A protein surface that mixes prolines and aliphatic side chains with charged groups poses a double problem: a binder must cover the nonpolar patches while offering partners to the polar atoms it buries. The site studied here, on a TTHB210-like domain-containing protein from Alphaproteobacteria, was such a surface, formed mostly of loops and helices. The binder was a nanobody. All structures and binding outcomes came from computational prediction, and none was measured experimentally.

Target sequence: MKKALSLASALLASVSLTAFAGSADKSIVKSPPASPYQQVSKLVPLPDFLPGMGQLFVDPATLPAGPFLAYDHDKKLVSTIYMVPLKDINPDNSFDNLSAPGGNVDHVDVYYNAGHPGVGEPHAHIVMWHIPADKESRVAK

Starting nanobody: QVQLVESGGGLVQVGGSLRLSCVVSGSVDDILLMGWYRQAPGKRREMVADIFDNGVINYAGSVKGRFTISRDNAKKTSYLQMNNVKPEDTGVYYCRLLAYSLYWGQGTQVTVSS

Co-folded model of the target and the binder:
């Protein structure tokens, strides 16, 4: 039974950032990124490196949605990730002006996740890759 | 049904102190994060403080050193101790809870008067 349902005002504090596709912010191109980003594995019980995604950092104030910065084994930024709860994709809500702080976006993947520590409800991963698709193997393992 | 009930807001003199409380009622498991945001008239809602279940604490730069967040996991309650308050601290303070979902309280007004 869904006993703990309450007022779902999750979109009142939606992330509103303006960004250019262009030069990456130099404070984030190499891990660890500058404050306010914090290592996700130090906030939630997840491995430090997530195969398929990389090492993740987030500004905790933006949880659950992000943006999350993902780094490869050479500490280079490879993607910007948003985690959008599926319940928030509805006629009353929009996710406008999502920034890509890593600069140029080569391509975008969108896929389902049933939930994990940090974002427990079903959500979409929106992955803005800053590298070509054939280089995604840099975070595969 | 999960509800967040804020208390402790009101009128406080510049330089004074105020303590806000947020009690979670209803069934909720695995509270990851409890926190406080605020919104002044005509401004965006901004983070004030967050505390994670593992003890990690974050503060906005504008309140660091003046405000202290704490939580009592057994009572499912967070506290915001506001010391040395400034006129810029005036606003509606919202409790924030991240567990399975993100939950918000309805807010409590804090007014700092000179």
């Amino acid at each position: 039974m869904k006993k703990a349902l309450s007022l779902a005002s999750a979109l009142l504090a939606s992330v509103s950032l303006t960004a250019f596709a262009g030069s990456a912010d130099k404070s984030i191109v190499k891990s660890p990124p500058a404050s306010p980003y914090q290592q996700v594995s130090k906030l939630v019980p997840l491995p430090d490196f997530l195969p398929g995604m990389g090492q993740l950092f987030v500004d905790p104030a933006t949880l659950p949605a992000g943006p999350f910065l993902a780094y490869d084994h050479d500490k280079k930024l490879v993607s910007t990730i948003y985690m959008v709860p599926l319940k928030d994709i509805n006629p009353d809500n929009s996710f406008d002006n999502l920034s890509a702080p890593g600069g140029n976006v080569d391509h975008v993947d969108v896929y389902y996740n049933a939930g994990h520590p940090g974002v427990g409800e079903p959500h979409a991963h929106i992955v803005m890759w800053h590298i070509p698709a054939d280089k995604e193997s840099r975070v595969a393992k | 049904q999960v509800q967040l009930v804020e208390s402790g807001g009101g009128l406080v003199q510049v330089g004074g102190s105020l303590r806000l409380s947020c009690v979670v009622s209803g069934s909720v498991d695995d509270i990851l994060l409890m926190g406080w945001y605020r919104q002044a008239p005509g401004k965006r809602r901004e983070m004030v403080a967050d505390i994670f279940d593992n003890g990690v604490i974050n503060y906005a730069g504008s309140v660091k050193g003046r405000f202290t967040i704490s939580r009592d996991n057994a009572k499912k309650t967070s506290y915001l101790q506001m010391n040395n308050v400034k006129p810029e601290d005036t606003g509606v303070y919202y409790c924030r809870l991240l567990a399975y979902s993100l939950y918000w309280g309805q807010g409590t007004q804090v007014t700092v008067s000179s």

Numbering runs sequentially along each chain, without an antibody scheme. At the start, the binder's CDR2 lay against target L43, P60 and L63, its framework met A61, and CDR3 reached P64, G120 and E121. Each variant was compared with the baseline, the best design up to that point. All mutations were in the binder.

## Variant 1

V56N+R96H ranked far lower than the starting design. In CDR2, V56 had rested on target L43, while R96 in CDR3 had hydrogen-bonded to the backbone of P60, A61 and L63. Asparagine is a polar neighbor for leucine, and histidine lacks arginine's reach, but with no reliable pose these explanations remained conjecture.

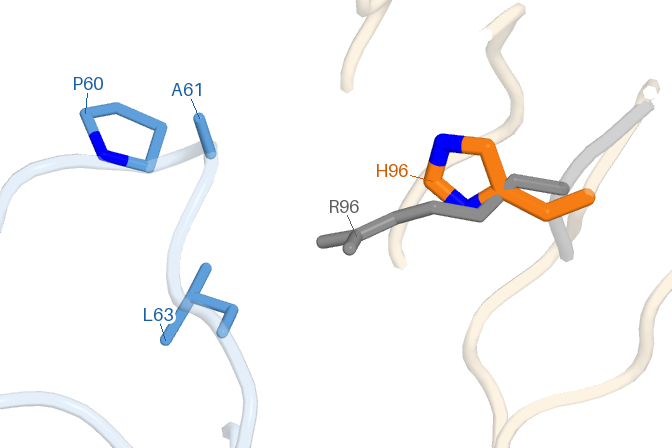
R96H overlaid on the earlier pose near target P60, A61 and L63, with the old side chain gray, the new one orange and target residues blue. Throughout, dashed lines are the polar contacts of just the one model drawn; the text goes by what most predictions agree on, which may be fewer bonds.

## Variant 2

D50L+L102Y outperformed the baseline in silico and replaced it. In CDR2, D50 had only grazed target P60 and A61, whereas leucine packed against P60, a suitably nonpolar partner. In CDR3, tyrosine kept the leucine's contact with target P64, extended to P85, K87 and D88, and hydrogen-bonded to D88. The pose shifted: binder N58 met P60, S101 bonded to K87, and R96 lost its bond to P60. Either mutation could have contributed.

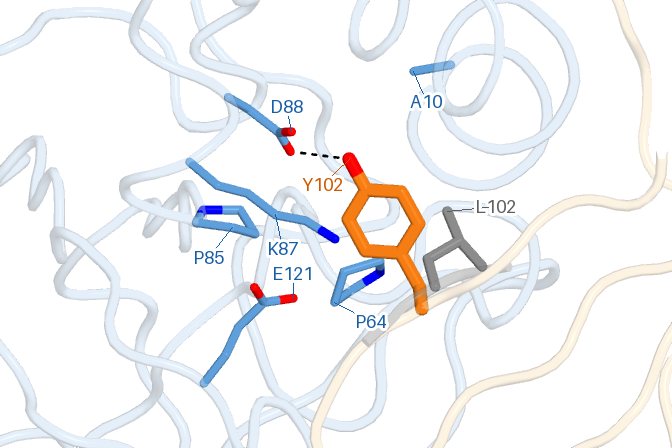
L102Y with target P64, P85, K87, D88 and E121.

## Variant 3

With Y100S+Y102N, predicted binding was much weaker. Y100, in CDR3, had lain against target G120 and formed backbone-to-backbone hydrogen bonds with G120 and E121; serine kept only the E121 bond. N102 merely brushed P64 and E121, and binder S101 lost its bonds to K87 and E121. Removing both rings probably left too little surface against the target.

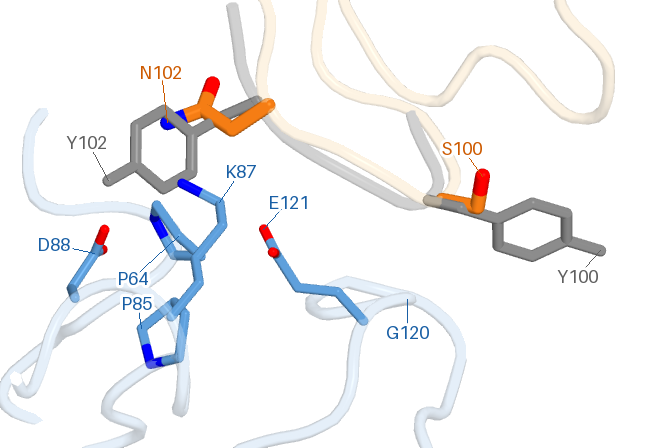
Y100S+Y102N with target P64, P85, K87, D88, G120 and E121.

## Variant 4

The calculation strongly disfavored A99P+Y100W. A99 had scarcely reached target G120, but it adjoined Y100 and its backbone pairing. Proline might have distorted this stretch of CDR3, or tryptophan might have been too bulky; no dependable pose emerged to decide the matter.

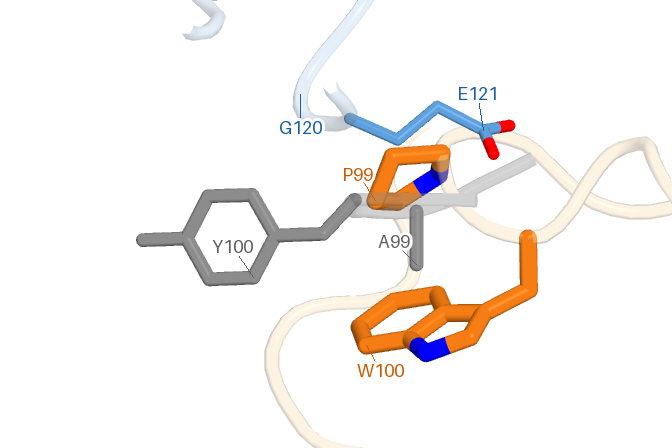
A99P+Y100W overlaid on the earlier pose beside target G120 and E121.

## Variant 5

N54Q+Y100L was far inferior by the score. In CDR2, N54 had hydrogen-bonded to the backbone of target K42, whereas the longer glutamine only skimmed K42 through P45. L100 retained the backbone bond to E121 but lost both packing and bonding with G120, and binder Y102 no longer packed on D88. Both mutations removed contacts, so neither could be singled out.

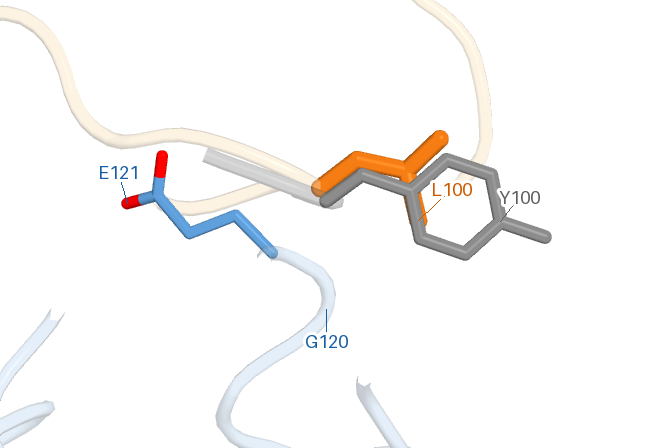
Y100L beside target G120 and E121.

## Variant 6

N54D+S101N underperformed badly in silico. Aspartate lacks the amide with which N54 could donate a hydrogen bond to the target K42 backbone. Asparagine at 101 replaced the small hydroxyl that had bonded to K87 and E121. The model could not place the variant with confidence, leaving the cause open.

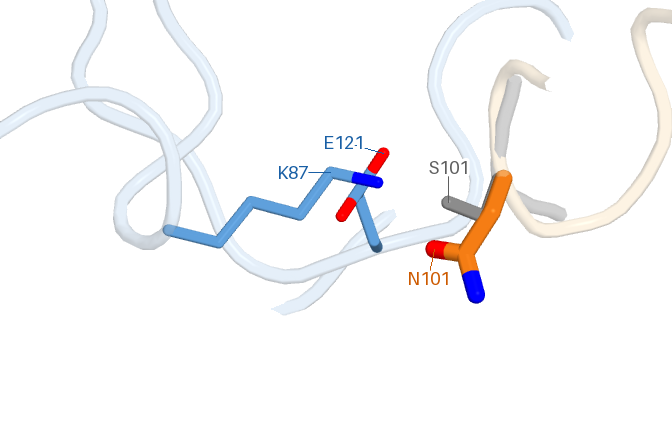
S101N overlaid on the earlier pose near target K87 and E121.

## Variant 7

Y100F ranked about level with the baseline and was not carried forward. Phenylalanine preserved the backbone bonds to target G120 and E121 and packed against both residues. The tyrosine hydroxyl thus appeared dispensable. A flat ring may suit this spot because glycine leaves its backbone exposed.

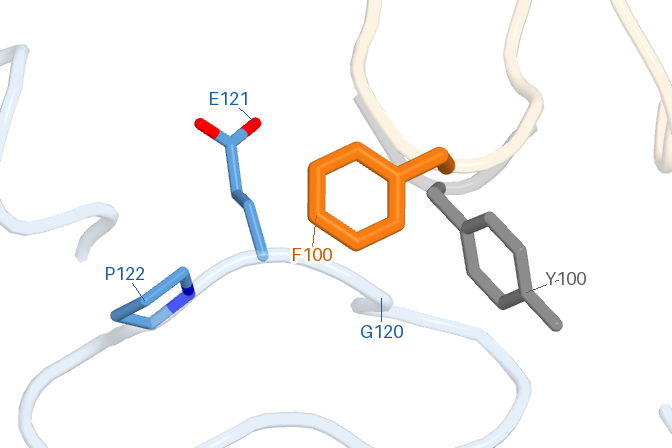
Y100F with target G120, E121 and P122.

## Variant 8

Predicted binding was weaker for D53S+Y102L. Position 53 in CDR2 made no persistent target contact with either side chain. Leucine at 102 gave up the tyrosine's contacts with P85, K87 and D88 and only grazed P64 and E121, while binder S101 lost its bond to K87. The visible losses pointed to position 102, although an indirect effect of D53S was possible.

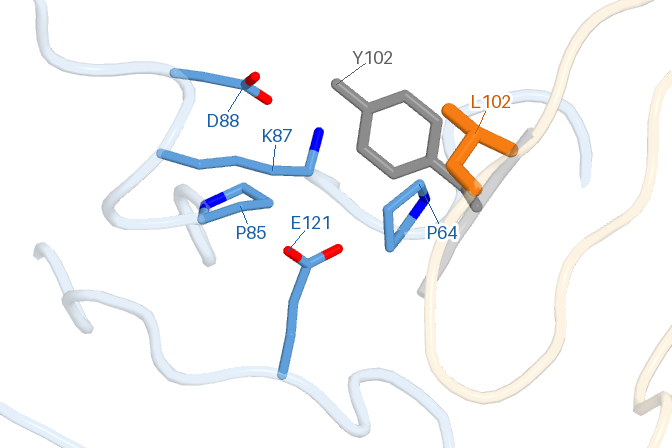
Y102L with target P64, P85, K87, D88 and E121.

## Variant 9

N54Y+S101D ranked far below the baseline. It put a bulky ring where a small amide had bonded to the target K42 backbone, and a negative charge where serine had bonded to K87 and E121. Crowding or repulsion from E121 was plausible, but no trustworthy pose was obtained.

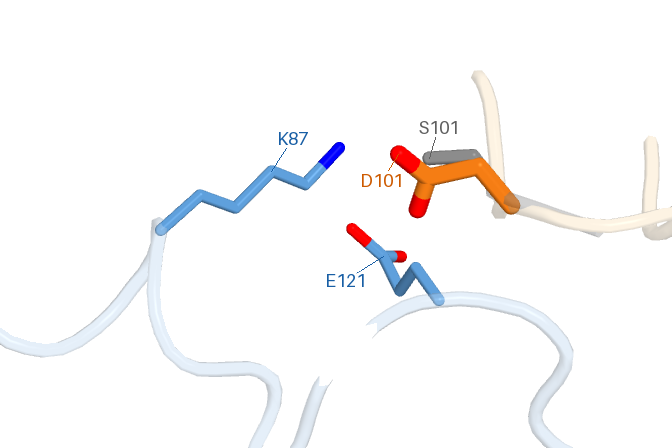
S101D overlaid on the earlier pose near target K87 and E121.

## Variant 10

Y102N alone was inferior by the score. Asparagine barely reached target E121 and lost the ring's packing on P64, P85, K87 and D88, along with the D88 hydrogen bond. Binder S101 also released K87. Polarity apparently could not substitute for tyrosine's length and surface. The drop was smaller than in variant 3, suggesting that Y100S had carried a cost of its own.

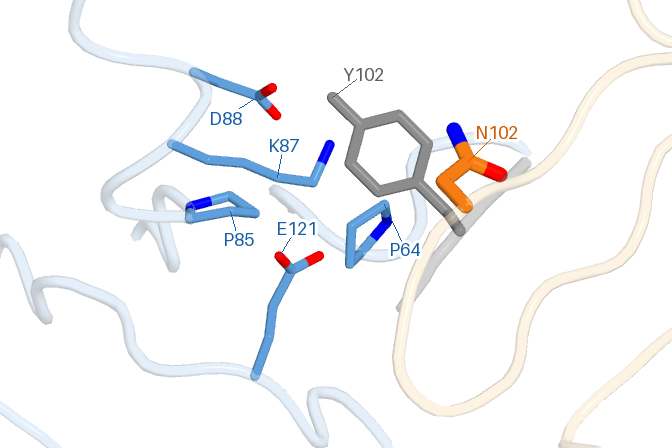
Y102N with target P64, P85, K87, D88 and E121.

## Variant 11

N54Q+S101R was strongly disfavored by the calculation. Glutamine traded the target K42 backbone bond for packing on V44. Arginine lay against E121 but, despite its complementary charge, reproduced neither of serine's hydrogen bonds, and binder Y102 lost its packing on D88. The longer side chains seemed ill-suited to these short-range bonds.

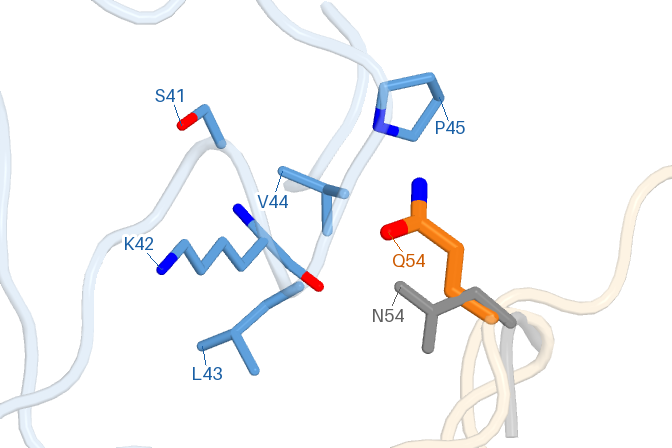
N54Q beside target S41, K42, L43, V44 and P45.

## Variant 12

L32V ranked higher and became the baseline. In CDR1, leucine had touched target V44 and G118, while valine touched only G118. The contacts did not explain the gain, though a smaller side chain might have fitted more easily.

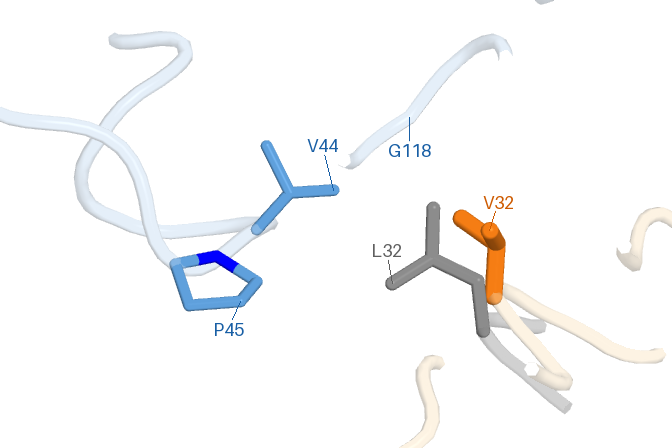
L32V with target V44, P45 and G118.

## Variant 13

L98F made predicted binding much weaker. Leucine in CDR3 had packed on target P64. Phenylalanine added L63, and binder Y102 regained contact with P85, which had lapsed in the new baseline. These extra contacts did not account for the decline; the larger, rigid ring may have strained the fit.

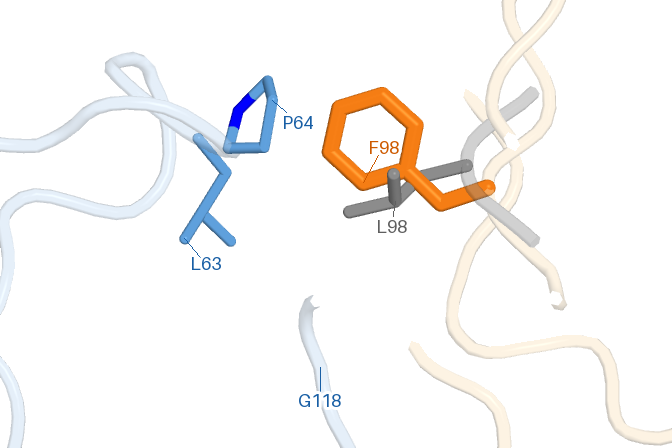
L98F with target L63, P64 and G118.

## Variant 14

N54E+Y102N underperformed the baseline in silico by a wide margin. Glutamate lost the target K42 backbone bond and only brushed L43, V44 and P45. N102 held no lasting contact where tyrosine had engaged P64 and D88, and binder S101 lost its E121 bond. Y102N alone had cost less on the previous baseline, hinting that N54E added to the penalty.

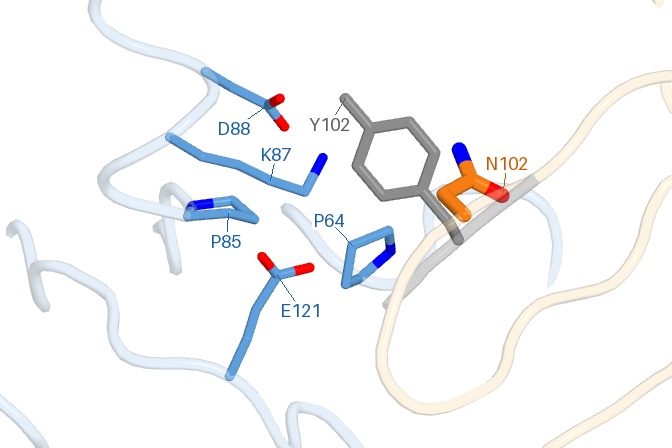
Y102N with target P64, P85, K87, D88 and E121.

## Variant 15

R96K+S101T was superior by the score, and both mutations were retained. Lysine kept arginine's remaining hydrogen bond, to the backbone of target L63, and threonine kept serine's bond to E121. Binder N58 stopped packing on P60. Both exchanges conserved the bonding chemistry, but the contacts revealed neither why the pair helped nor which mutation mattered.

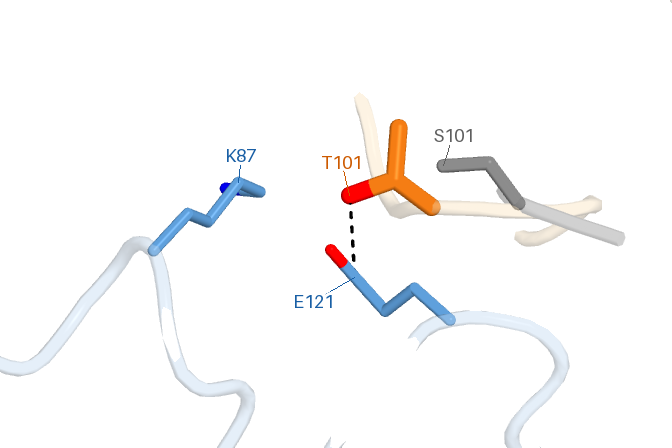
S101T near target K87 and E121.

## Variant 16

F52L ranked far lower. The CDR2 phenylalanine had spanned target L43, P60 and L63, whereas leucine made only glancing contact with Q38, L43 and P60. The pose shifted. Binder V32 moved from G118 to L43, L50 gained A61 and L98 gained V44, but N54 and N58 lost their hydrogen bonds to K42 and Q38. The ring probably held CDR2 in register.

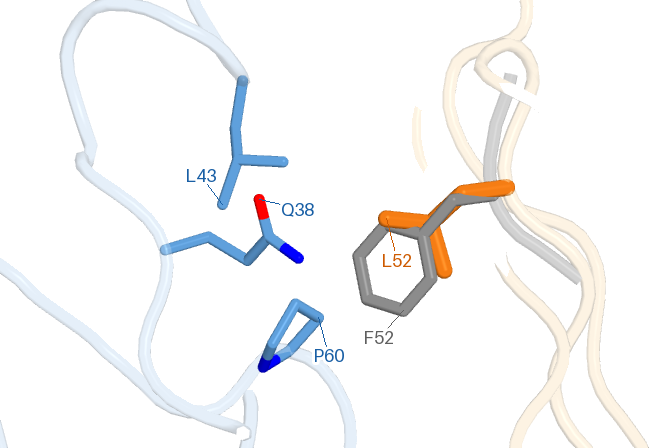
F52L with target Q38, L43 and P60, the old binder overlaid on the new pose.

## The resulting design

Variant 15 was the best overall, carrying L32V+D50L+R96K+S101T+L102Y. It ranked far above the start, and its interface was predicted with confidence.

Final nanobody: QVQLVESGGGLVQVGGSLRLSCVVSGSVDDIVLMGWYRQAPGKRREMVALIFDNGVINYAGSVKGRFTISRDNAKKTSYLQMNNVKPEDTGVYYCKLLAYTYYWGQGTQVTVSS

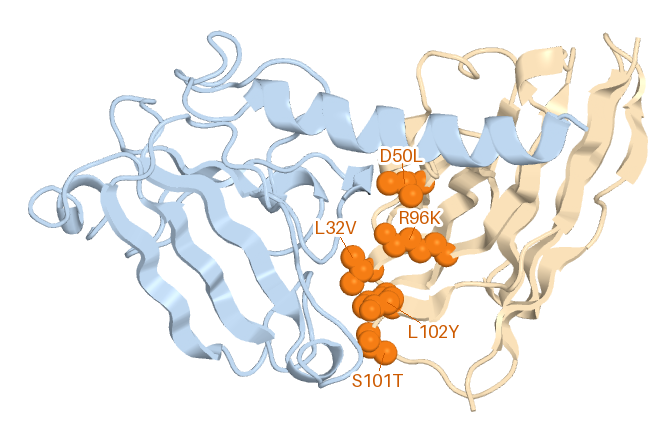
The final complex, with the target pale blue, the binder pale orange and side chains differing from the start as orange spheres.

The predictions favored a nonpolar center built on binder F52 against target L43, P60 and L63, flanked by L50, V56 and L98, with valine at 32 beside G118. In CDR3 they favored tyrosine or phenylalanine at 100 against G120 and E121, and tyrosine at 102 reaching from P64 to D88.

Hydrogen bonds surrounded this center: binder Y37, N54 and K96 met the target backbone at A61, K42 and L63, N58 met Q38, and a small hydroxyl side chain at 101 met E121. The calculations argued against losing the rings at 52, 100 or 102, or placing one at 98. Replacing N54, or putting anything but serine or threonine at 101, also fared poorly whenever tried, although always alongside another mutation.